# Design review: an antibody Fv against a Pseudomonas HigB toxin

The target is a HigB family toxin from a Pseudomonas type II toxin-antitoxin system, possibly a single domain of it.

Target sequence: MRLIGREKLTPLQGKGDRAEKWLRGWVAEIISAHWKQPADVNEQFPNSSLKGDGVFHFPVESCGVAIQLMIAFPQGVALITDLISEDKHEH

The site lies mostly on strands. Its hydrophobic middle includes target Val55, Met70, Val77 and Leu79, bordered by charged Lys8, Lys51 and Asp82 and a loop carrying Asp53.

Starting Fv: VH: EVQLLESGGGLVQPGGSLRLSCAASGFTSNPFLVMWVRQAPGKGLEWVSGIYVILGLPVYADSVKGRFTISRDNSKNTLYLQMNSLRAEDTAVYYCAYLFVDFPTDTLKEIWGQGTMVTVSS VL: DIQMTQSPSTLSASVGDRVTITCRASQSFSNWLAWYQQKPGKAPKLLIYKISNLASGVPSRFSGSGSGTEFTLTISSLQPDDFATYYCQQLLRRVTFGQGTKVEIK

Modelled complex:
């Protein structure tokens, strides 16, 4: 997949060695992936959640944050759109 | 300063066609989402269609899929909505909107046109 | 897809009142939850984006909160300029608006 929006991952740098190693692996796996359908994503990343219409959340190791990725399967393009705080919404 | 100007609205019979245009001035090259939103008289806002610009991928509301086609001419900085097989329920003011995201500051800016009226009536 | 339900549909209030509008999503989606203000004959105006961030130039009496599927817009002390219709909006891939809440003068 062609991965766009990697600059959005900058706030995750410095969240610890495990998170940074996970992120490098995640980026590398996506760049080399040939996903044709939503099921391919969950097969490669079982902890990913399909939110609908080719939009996925990927929990980041030990971070309490998920990466939101919008995937255009016919075009072979994946766009990082946001970082989502998981179970961390505070009053 | 980015400004949006819609045109192409008017009165049309059921089954007819119209093409809406949204000209953007102020040379914004990288919006996140460009879209059409409509509002029937006395009713709420309804999203019609959009393009995620980086993806080059159009998306449609179910109510218009197969009848409407969104497109963008980057050289003219213009967003289009081709509306075919028009129905009475398509009667609305049609707004174009540009959504900008500044990823470093995580800020969101939007720009709306003034709207163009489409009336589908016998 | 994701449906957004606002409550109440209409709200009567006086200047100085605290106003609360609720928006509920049919399923969880993202942090992309916005609130818009619209006056008759005008385009919508962005008030709040990503649940709680105040848009530029919006008075601090407006605030947003919520998580998961339930979200709230609050006006801490209603002003004459605030009588309008308010919409919540989700953005995942397709966009969905709530049906609107009209805030009327009592």
């Amino acid at each position: 997949m062609r991965l766009i929006g990697r600059e959005k991952l900058t706030p995750l740098q410095g969240k610890g060695d495990r998170a940074e190693k996970w992120l490098r692996g995640w980026v590398a796996e996506i760049i080399s992936a040939h996903w044709k359908q939503p099921a391919d994503v969950n097969e490669q990343f079982p902890n990913s959640s399909l939110k609908g219409d080719g939009v996925f959340h990927f929990p980041v190791e030990s971070c309490g944050v998920a990466i939101q990725l919008m995937i255009a399967f016919p075009q072979g393009v994946a766009l990082i759109t946001d970082l989502i705080s998981e179970d961390k919404h505070e009053h | 300063e980015v400004q949006l100007l819609e045109s192409g609205g008017g009165l049309v019979q059921p089954g007819g066609s119209l093409r809406l245009s949204c000209a953007a001035s102020g040379f914004t090259s990288n919006p996140f989402l460009v879209m059409w939103v409509r509002q029937a008289p006395g009713k709420g806002l309804e999203w019609v269609s959009g393009i995620y610009v980086i993806l080059g991928l159009p998306v449609y509301a179910d109510s218009v899929k197969g009848r409407f086609t969104i497109s963008r001419d980057n050289s003219k900085n213009t967003l289009y909505l081709q509306m075919n097989s028009l129905r009475a329920e398509d009667t609305a003011v049609y707004y174009c909107a540009y959504l900008f995201v500044d990823f470093p500051t995580d800020t969101l800016k939007e720009i709306w046109g003034q709207g163009t009226m489409v009336t589908v009536s016998s | 897809d994701i449906q957004m339900t606002q409550s109440p549909s209409t709200l009567s209030a006086s200047v100085g009142d605290r106003v609360t509008i609720t928006c509920r999503a049919s399923q969880s989606f993202s942090n992309w939850l916005a609130w818009y203000q619209q006056k008759p004959g005008k385009a919508p105006k962005l008030l709040i984006y990503k649940i709680s961030n105040l848009a530029s130039g919006v008075p601090s009496r407006f605030s947003g909160s919520g998580s998961g599927t339930e979200f709230t817009l609050t006006i801490s002390s209603l002003q004459p300029d605030d009588f309008a219709t308010y919409y919540c909006q989700q953005l995942l891939r397709r966009v969905t608006f709530g049906q609107g809440t009209k805030v009327e003068i009592k």

Binder residues are labelled heavy-chain or light-chain and numbered sequentially along each chain, not by an antibody scheme. The structures and binding effects may be plausible, but all are computed and none is measured.

## Heavy-chain Tyr52→Phe

Heavy-chain Tyr52→Phe, in CDR-H2, scores below the starting design. The tyrosine rests against target Met70, whereas the candidate cannot be placed reliably. Only the hydroxyl is removed, which suggests that it matters, although the contacts do not show how.

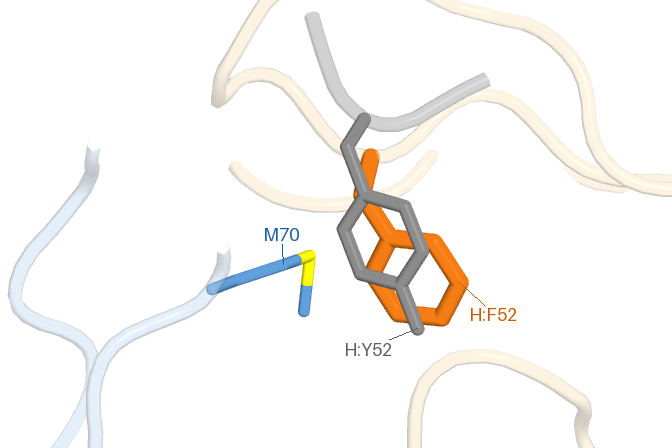
Heavy-chain Tyr52→Phe is overlaid on the earlier pose near target Met70, with the old side chain gray, the new one orange and target residues blue. Each close-up shows one of several predicted models, with close polar atoms joined by dashes; the text goes by what most predictions agree on, which may be fewer bonds.

## Heavy-chain Tyr52→Asp

Heavy-chain Tyr52→Asp is also a predicted loss against the start. No dependable pose emerges, but a short, charged side chain is presumably a poor substitute for a ring beside the nonpolar target Met70.

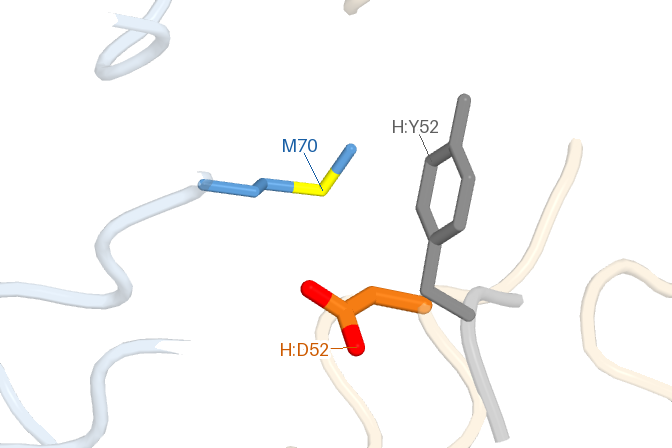
Heavy-chain Tyr52→Asp is overlaid on the earlier pose near target Met70.

## Light-chain Phe29→Ile

With light-chain Phe29→Ile, in CDR-L1, the candidate comes out behind the start in the prediction. The phenylalanine only grazes target Lys51, His57 and Gln68, and the new arrangement is uncertain, so the contacts leave this loss unexplained.

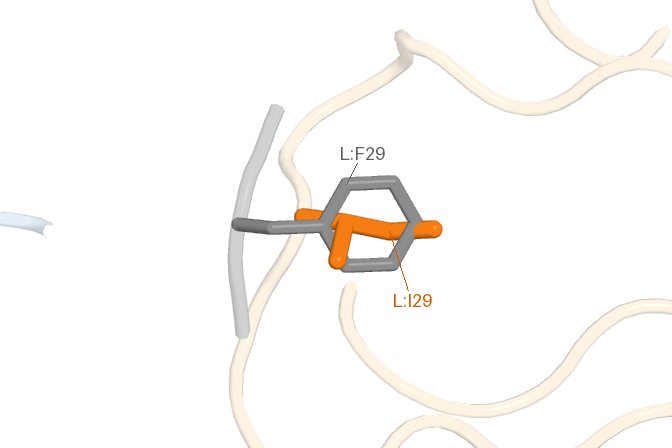
Light-chain Phe29→Ile is overlaid on the earlier pose, with no target residue close enough to draw.

## Heavy-chain Leu55→Phe

Heavy-chain Leu55→Phe, in CDR-H2, is predicted to be damaging, so the starting design stays. The leucine nestles among target Met70, Val77 and Leu79. The candidate has no trustworthy pose; a rigid ring may fit this patch less well despite being hydrophobic.

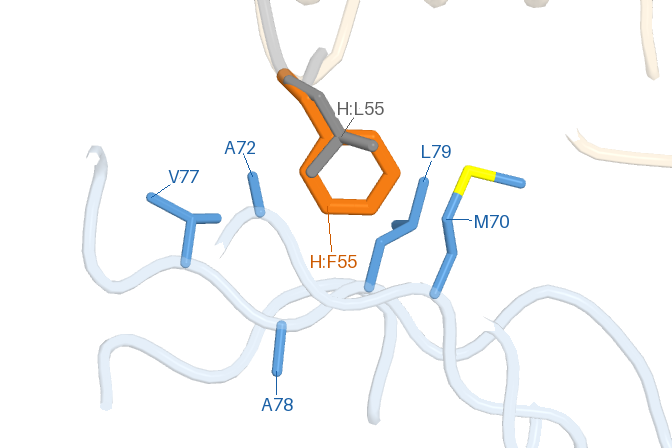
Heavy-chain Leu55→Phe is overlaid on the earlier pose near target Met70, Val77 and Leu79.

## Light-chain Phe29→Val and Arg93→Pro

Together, light-chain Phe29→Val and Arg93→Pro score above the start, and both enter the best design so far. In CDR-L3, the arginine hydrogen-bonds to the backbone of target Asp53 and Ile71 and lies against Asp53 and Val55. Proline keeps only the Asp53 packing, while the valine makes no stable target contact.

Heavy-chain Leu55 now reaches target Ala72, and light-chain Leu92 trades target Lys51 for Met70 and Thr81. Light-chain Ser28 and Asn31 lose their contacts with target Lys51 and Ile84, respectively. Proline may stiffen the loop in a useful shape, but this candidate cannot separate the two changes.

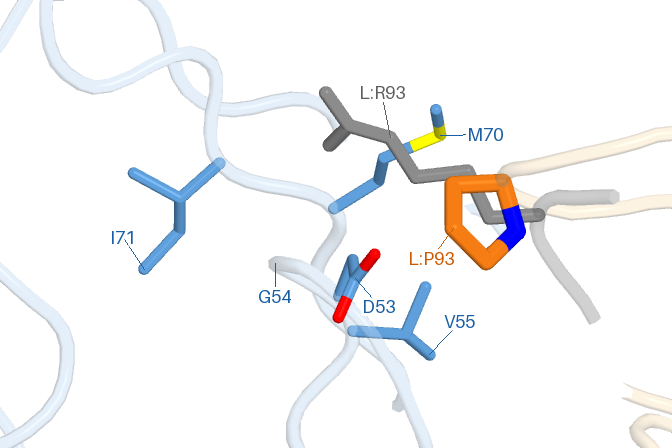
Light-chain Arg93→Pro is shown with target Asp53, Val55 and Ile71.

## Heavy-chain Phe32→Val

Heavy-chain Phe32→Val, in CDR-H1, scores far below the best design so far. The ring, initially against target Thr81, by now lies on Leu79. Valine is probably too short to replace it, though the candidate's placement is unresolved.

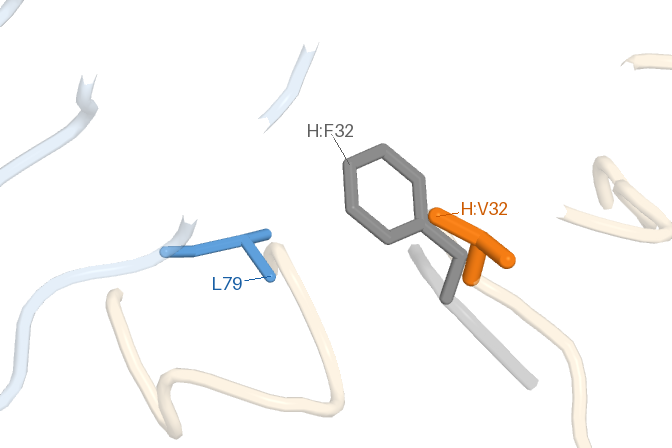
Heavy-chain Phe32→Val is shown with target Leu79.

## Heavy-chain Phe103→Leu and light-chain Leu92→Tyr

Combining heavy-chain Phe103→Leu with light-chain Leu92→Tyr brings a large predicted loss. The CDR-H3 phenylalanine contacts target Lys8 and Leu79, and its backbone hydrogen-bonds to Lys8; the CDR-L3 leucine covers target Met70 and Thr81. Without a credible new pose, either lost ring surface in one loop or added bulk in the other could be responsible.

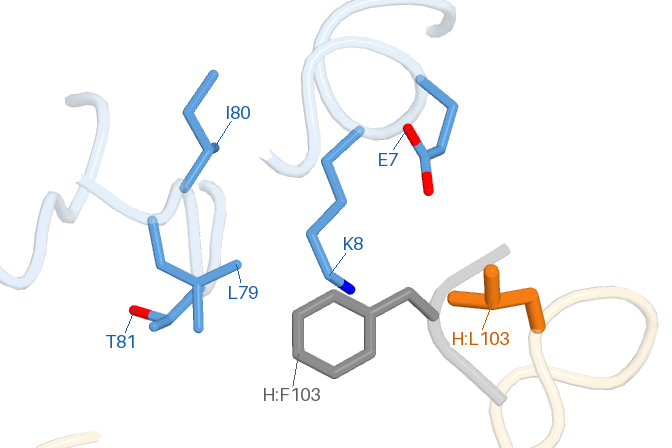
Heavy-chain Phe103→Leu is overlaid on the earlier pose near target Lys8, Leu79 and Thr81.

## Heavy-chain Leu57→Phe

By the model, heavy-chain Leu57→Phe makes the Fv much less likely to bind. This CDR-H2 leucine leans on target Ala72. The candidate finds no convincing placement, perhaps because a ring needs more room than that surface allows.

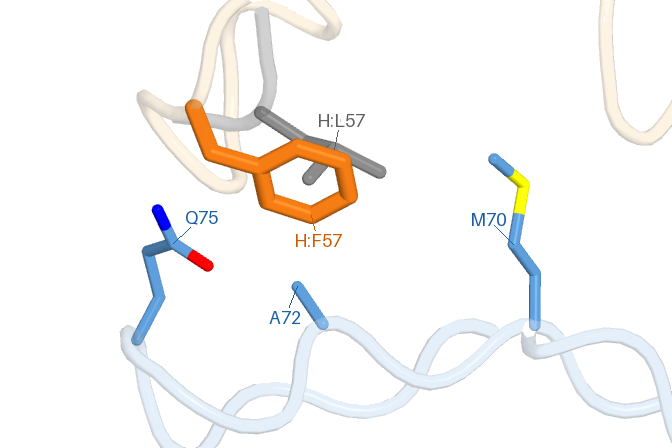
Heavy-chain Leu57→Phe is overlaid on the earlier pose near target Met70, Ala72 and Gln75.

## Heavy-chain Phe103→Pro

Heavy-chain Phe103→Pro comes out behind in the prediction. It removes the ring lying against target Lys8 and Leu79 and constrains a backbone that hydrogen-bonds to Lys8. Either could matter, but the new contacts cannot be established.

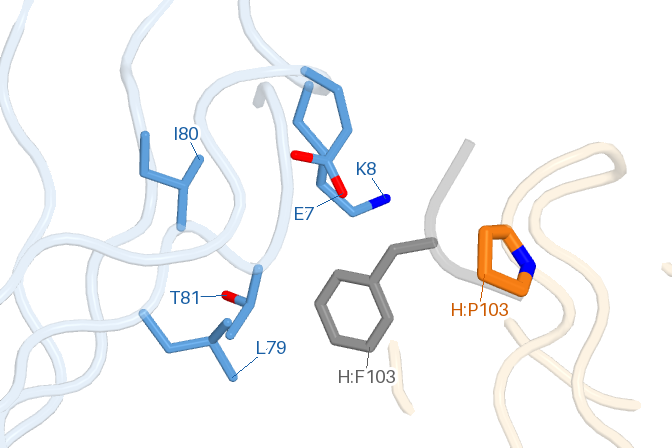
Heavy-chain Phe103→Pro is overlaid on the earlier pose near target Lys8, Leu79 and Thr81.

## Heavy-chain Asp102→Asn

Heavy-chain Asp102→Asn, in CDR-H3, is predicted to be advantageous and is carried forward. Neither residue touches the target consistently, so the effect of removing the charge appears indirect. Light-chain Asn31 gains a hydrogen bond to target Gln68 and contact with Ile84, and light-chain Trp32 hydrogen-bonds to target Asp82. Meanwhile, heavy-chain Leu55 leaves target Ala72, and light-chain Leu92 leaves target Thr81.

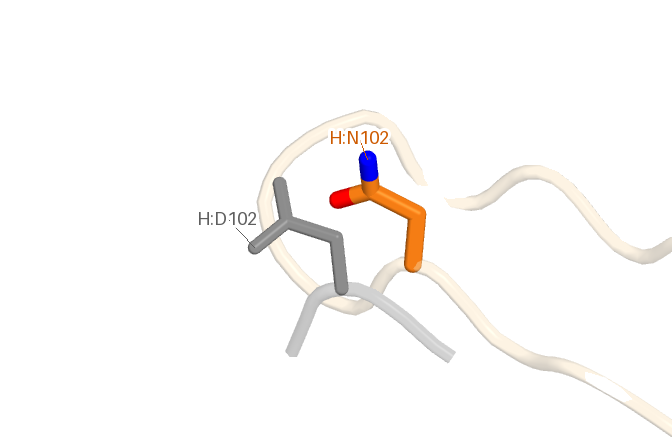
Heavy-chain Asp102→Asn is shown with no target residue close enough to draw.

## Heavy-chain Phe32→Trp

A large predicted loss follows heavy-chain Phe32→Trp. Phenylalanine sits against target Leu79, while the tryptophan candidate cannot be positioned with confidence. Since smaller valine also fares badly, this position seems sensitive to size and shape.

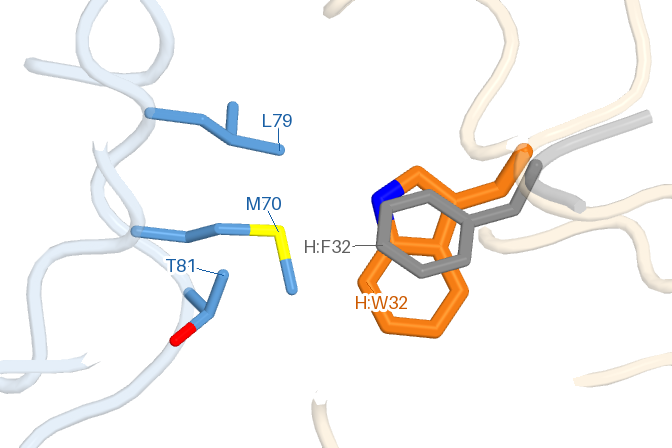
Heavy-chain Phe32→Trp is shown with target Met70, Leu79 and Thr81.

## Light-chain Leu92→Arg and Pro93→Arg

Light-chain Leu92→Arg with Pro93→Arg is predicted to be severely damaging. In the best design so far, the leucine meets target Val55 and Met70, and the proline meets target Asp53 and Gly54. The candidate's pose is undetermined. Charge on a hydrophobic patch and a looser loop are both possible causes.

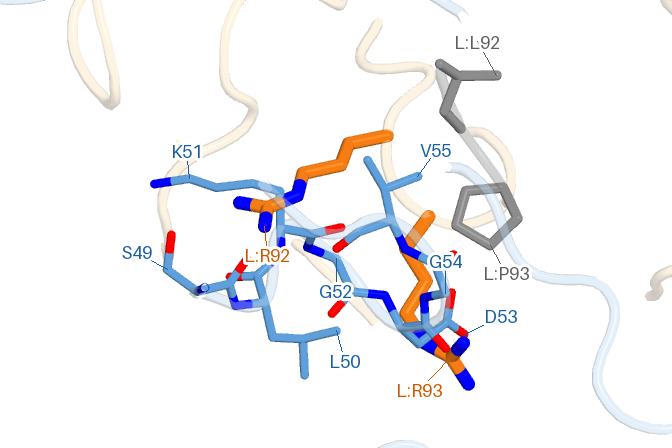
Light-chain Leu92→Arg and Pro93→Arg are overlaid on the earlier pose near target Ser49 through Val55.

## Heavy-chain Asp106→Asn

Heavy-chain Asp106→Asn, in CDR-H3, is a predicted gain and is kept. The aspartate no longer has its initial salt bridge to target Lys8, yet remains near the negatively charged target Asp82. Asparagine only brushes both residues, so the benefit probably comes from relieving repulsion.

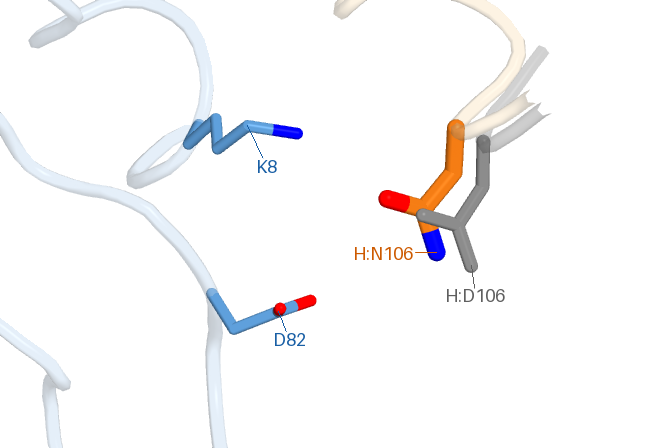
Heavy-chain Asp106→Asn is shown with target Lys8 and Asp82.

## Heavy-chain Leu108→Ile and light-chain Leu92→Phe

The candidate carrying heavy-chain Leu108→Ile and light-chain Leu92→Phe comes out far behind in the prediction. The CDR-H3 position has no lasting target contact before or after. The light-chain phenylalanine keeps target Met70 but exchanges Val55 for Thr81, and the Fv shifts.

New contacts include heavy-chain Leu55 with target Leu79 and heavy-chain Asn106 with target Lys8, while heavy-chain Leu57 moves from target Ala72 to Met70. Hydrogen bonds disappear between the heavy-chain Phe103 backbone and target Lys8, and between light-chain Ser28 and target Lys51. This pairing alone cannot assign the loss to either change.

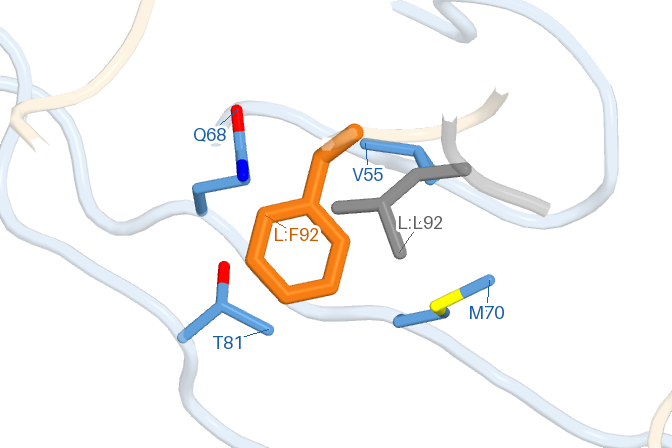
Light-chain Leu92→Phe is shown with target Val55, Gln68, Met70 and Thr81.

## Heavy-chain Phe103→Trp

Heavy-chain Phe103→Trp makes the Fv more likely to bind, by the model, and joins the best design so far. Phenylalanine at this stage contacts only target Lys8. Tryptophan gives up the backbone hydrogen bond but spans target Lys8, Leu79 and Thr81, and heavy-chain Leu57 gains contact with target Gln75. A broad aromatic face seems to suit this surface, consistent with the losses for proline and the leucine-containing pair.

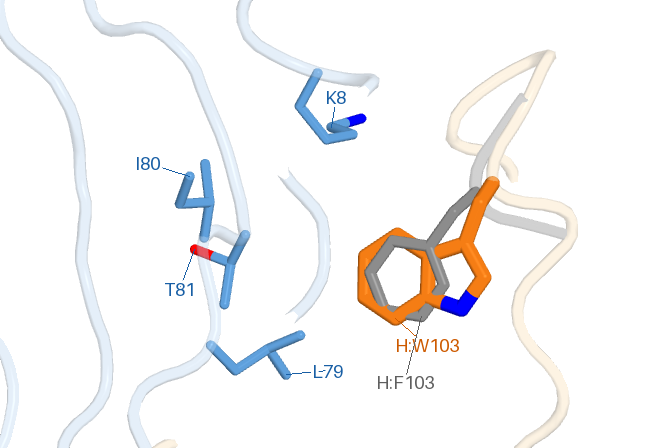
Heavy-chain Phe103→Trp is shown with target Lys8, Leu79, Ile80 and Thr81.

## Heavy-chain Tyr52→Asn

Heavy-chain Tyr52→Asn scores far below the best design so far. Asparagine hardly reaches target Met70, where tyrosine packs. Heavy-chain Leu57 also loses target Ala72, light-chain Trp32 its hydrogen bond to target Asp82, and light-chain Pro93 its contact with target Gly54. Taken with the phenylalanine and aspartate results, this suggests that both ring and hydroxyl contribute.

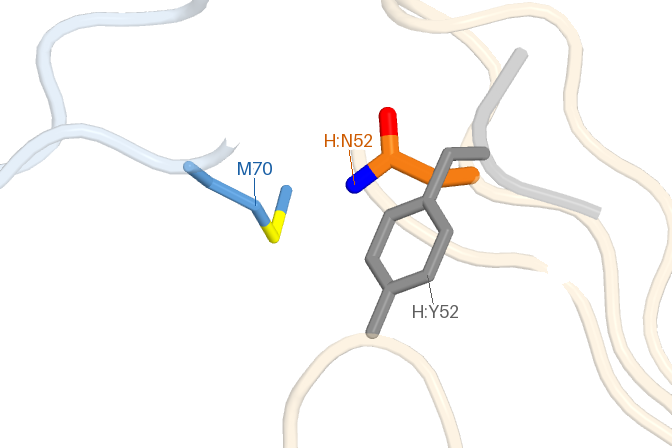
Heavy-chain Tyr52→Asn is shown with target Met70.

## Light-chain Leu92→Phe

On its own, light-chain Leu92→Phe is a large predicted loss. Leucine bridges target Val55 and Met70, whereas the ring lies on Gln68, Met70 and Thr81 in a displaced pose. Light-chain Ser30 and Asn31 gain hydrogen bonds to target Asp82, but heavy-chain Leu57 loses target Ala72 and Gln75, and light-chain Ile2 loses target Gly52. The extra bulk probably unseats the Fv, and could also account for the earlier loss alongside heavy-chain Leu108→Ile.

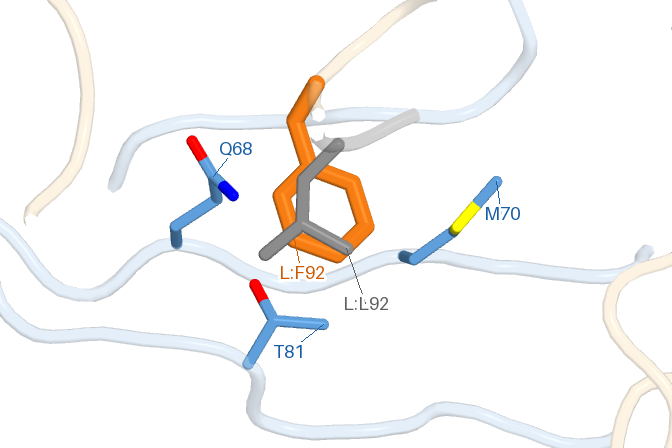
Light-chain Leu92→Phe is shown near target Gln68, Met70 and Thr81, with the old binder overlaid on the new pose.

## Light-chain Pro93→Arg

Light-chain Pro93→Arg, which restores the starting residue, is predicted to be strongly damaging. Proline fits against target Asp53 and Gly54, while arginine leaves the pose in doubt, despite its hydrogen bonds in the starting design. Proline therefore matters in this background, plausibly by holding the shape of CDR-L3.

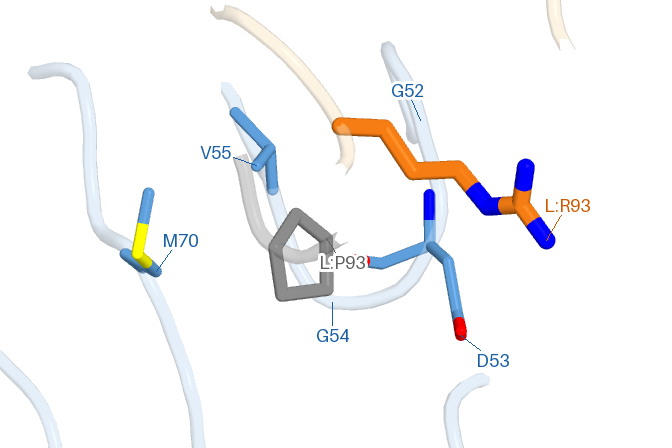
Light-chain Pro93→Arg is shown with target Gly52 through Val55 and Met70.

## The overall best design

The best design carries light-chain Phe29→Val and Arg93→Pro with heavy-chain Asp102→Asn, Asp106→Asn and Phe103→Trp. It comes out far ahead of the start in the prediction, with moderate confidence in its modelled interface.

Final Fv: VH: EVQLLESGGGLVQPGGSLRLSCAASGFTSNPFLVMWVRQAPGKGLEWVSGIYVILGLPVYADSVKGRFTISRDNSKNTLYLQMNSLRAEDTAVYYCAYLFVNWPTNTLKEIWGQGTMVTVSS VL: DIQMTQSPSTLSASVGDRVTITCRASQSVSNWLAWYQQKPGKAPKLLIYKISNLASGVPSRFSGSGSGTEFTLTISSLQPDDFATYYCQQLLPRVTFGQGTKVEIK

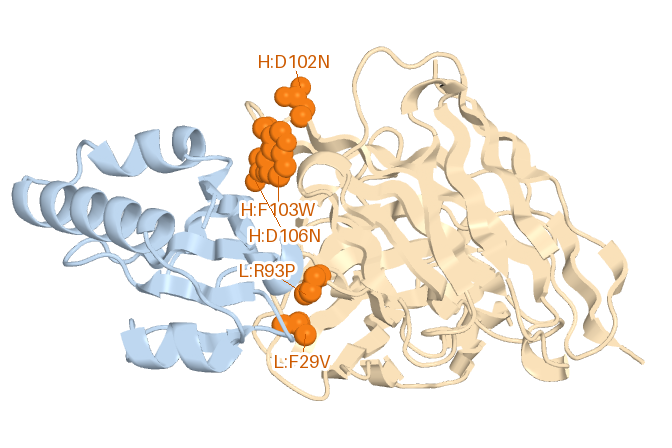
The final complex shows the target in pale blue, the binder in pale orange and side chains that differ from the start as orange spheres.

## What this target wants from a binder

The predictions favor closely fitted side chains over the hydrophobic middle. Aromatics suit three heavy-chain positions: Phe32 on target Leu79, Tyr52 on target Met70, and Trp103 across target Lys8, Leu79 and Thr81. Leucine suits heavy-chain 55 on target Val77, heavy-chain 57 on target Ala72 and Gln75, and light-chain 92 on target Val55 and Met70.

At the border, they favor light-chain Pro93 against the target's Asp53 loop and neutral asparagines at heavy-chain 102 and 106. Light-chain Lys50 and Arg94 form modelled salt bridges with target Asp82 and Asp53, respectively, though no candidate tests them.

The predictions argue against enlarging those leucines into rings, resizing heavy-chain Phe32, stripping the ring or hydroxyl from heavy-chain Tyr52, returning arginine to light-chain 93, or leaving an unpaired negative charge beside target Asp82.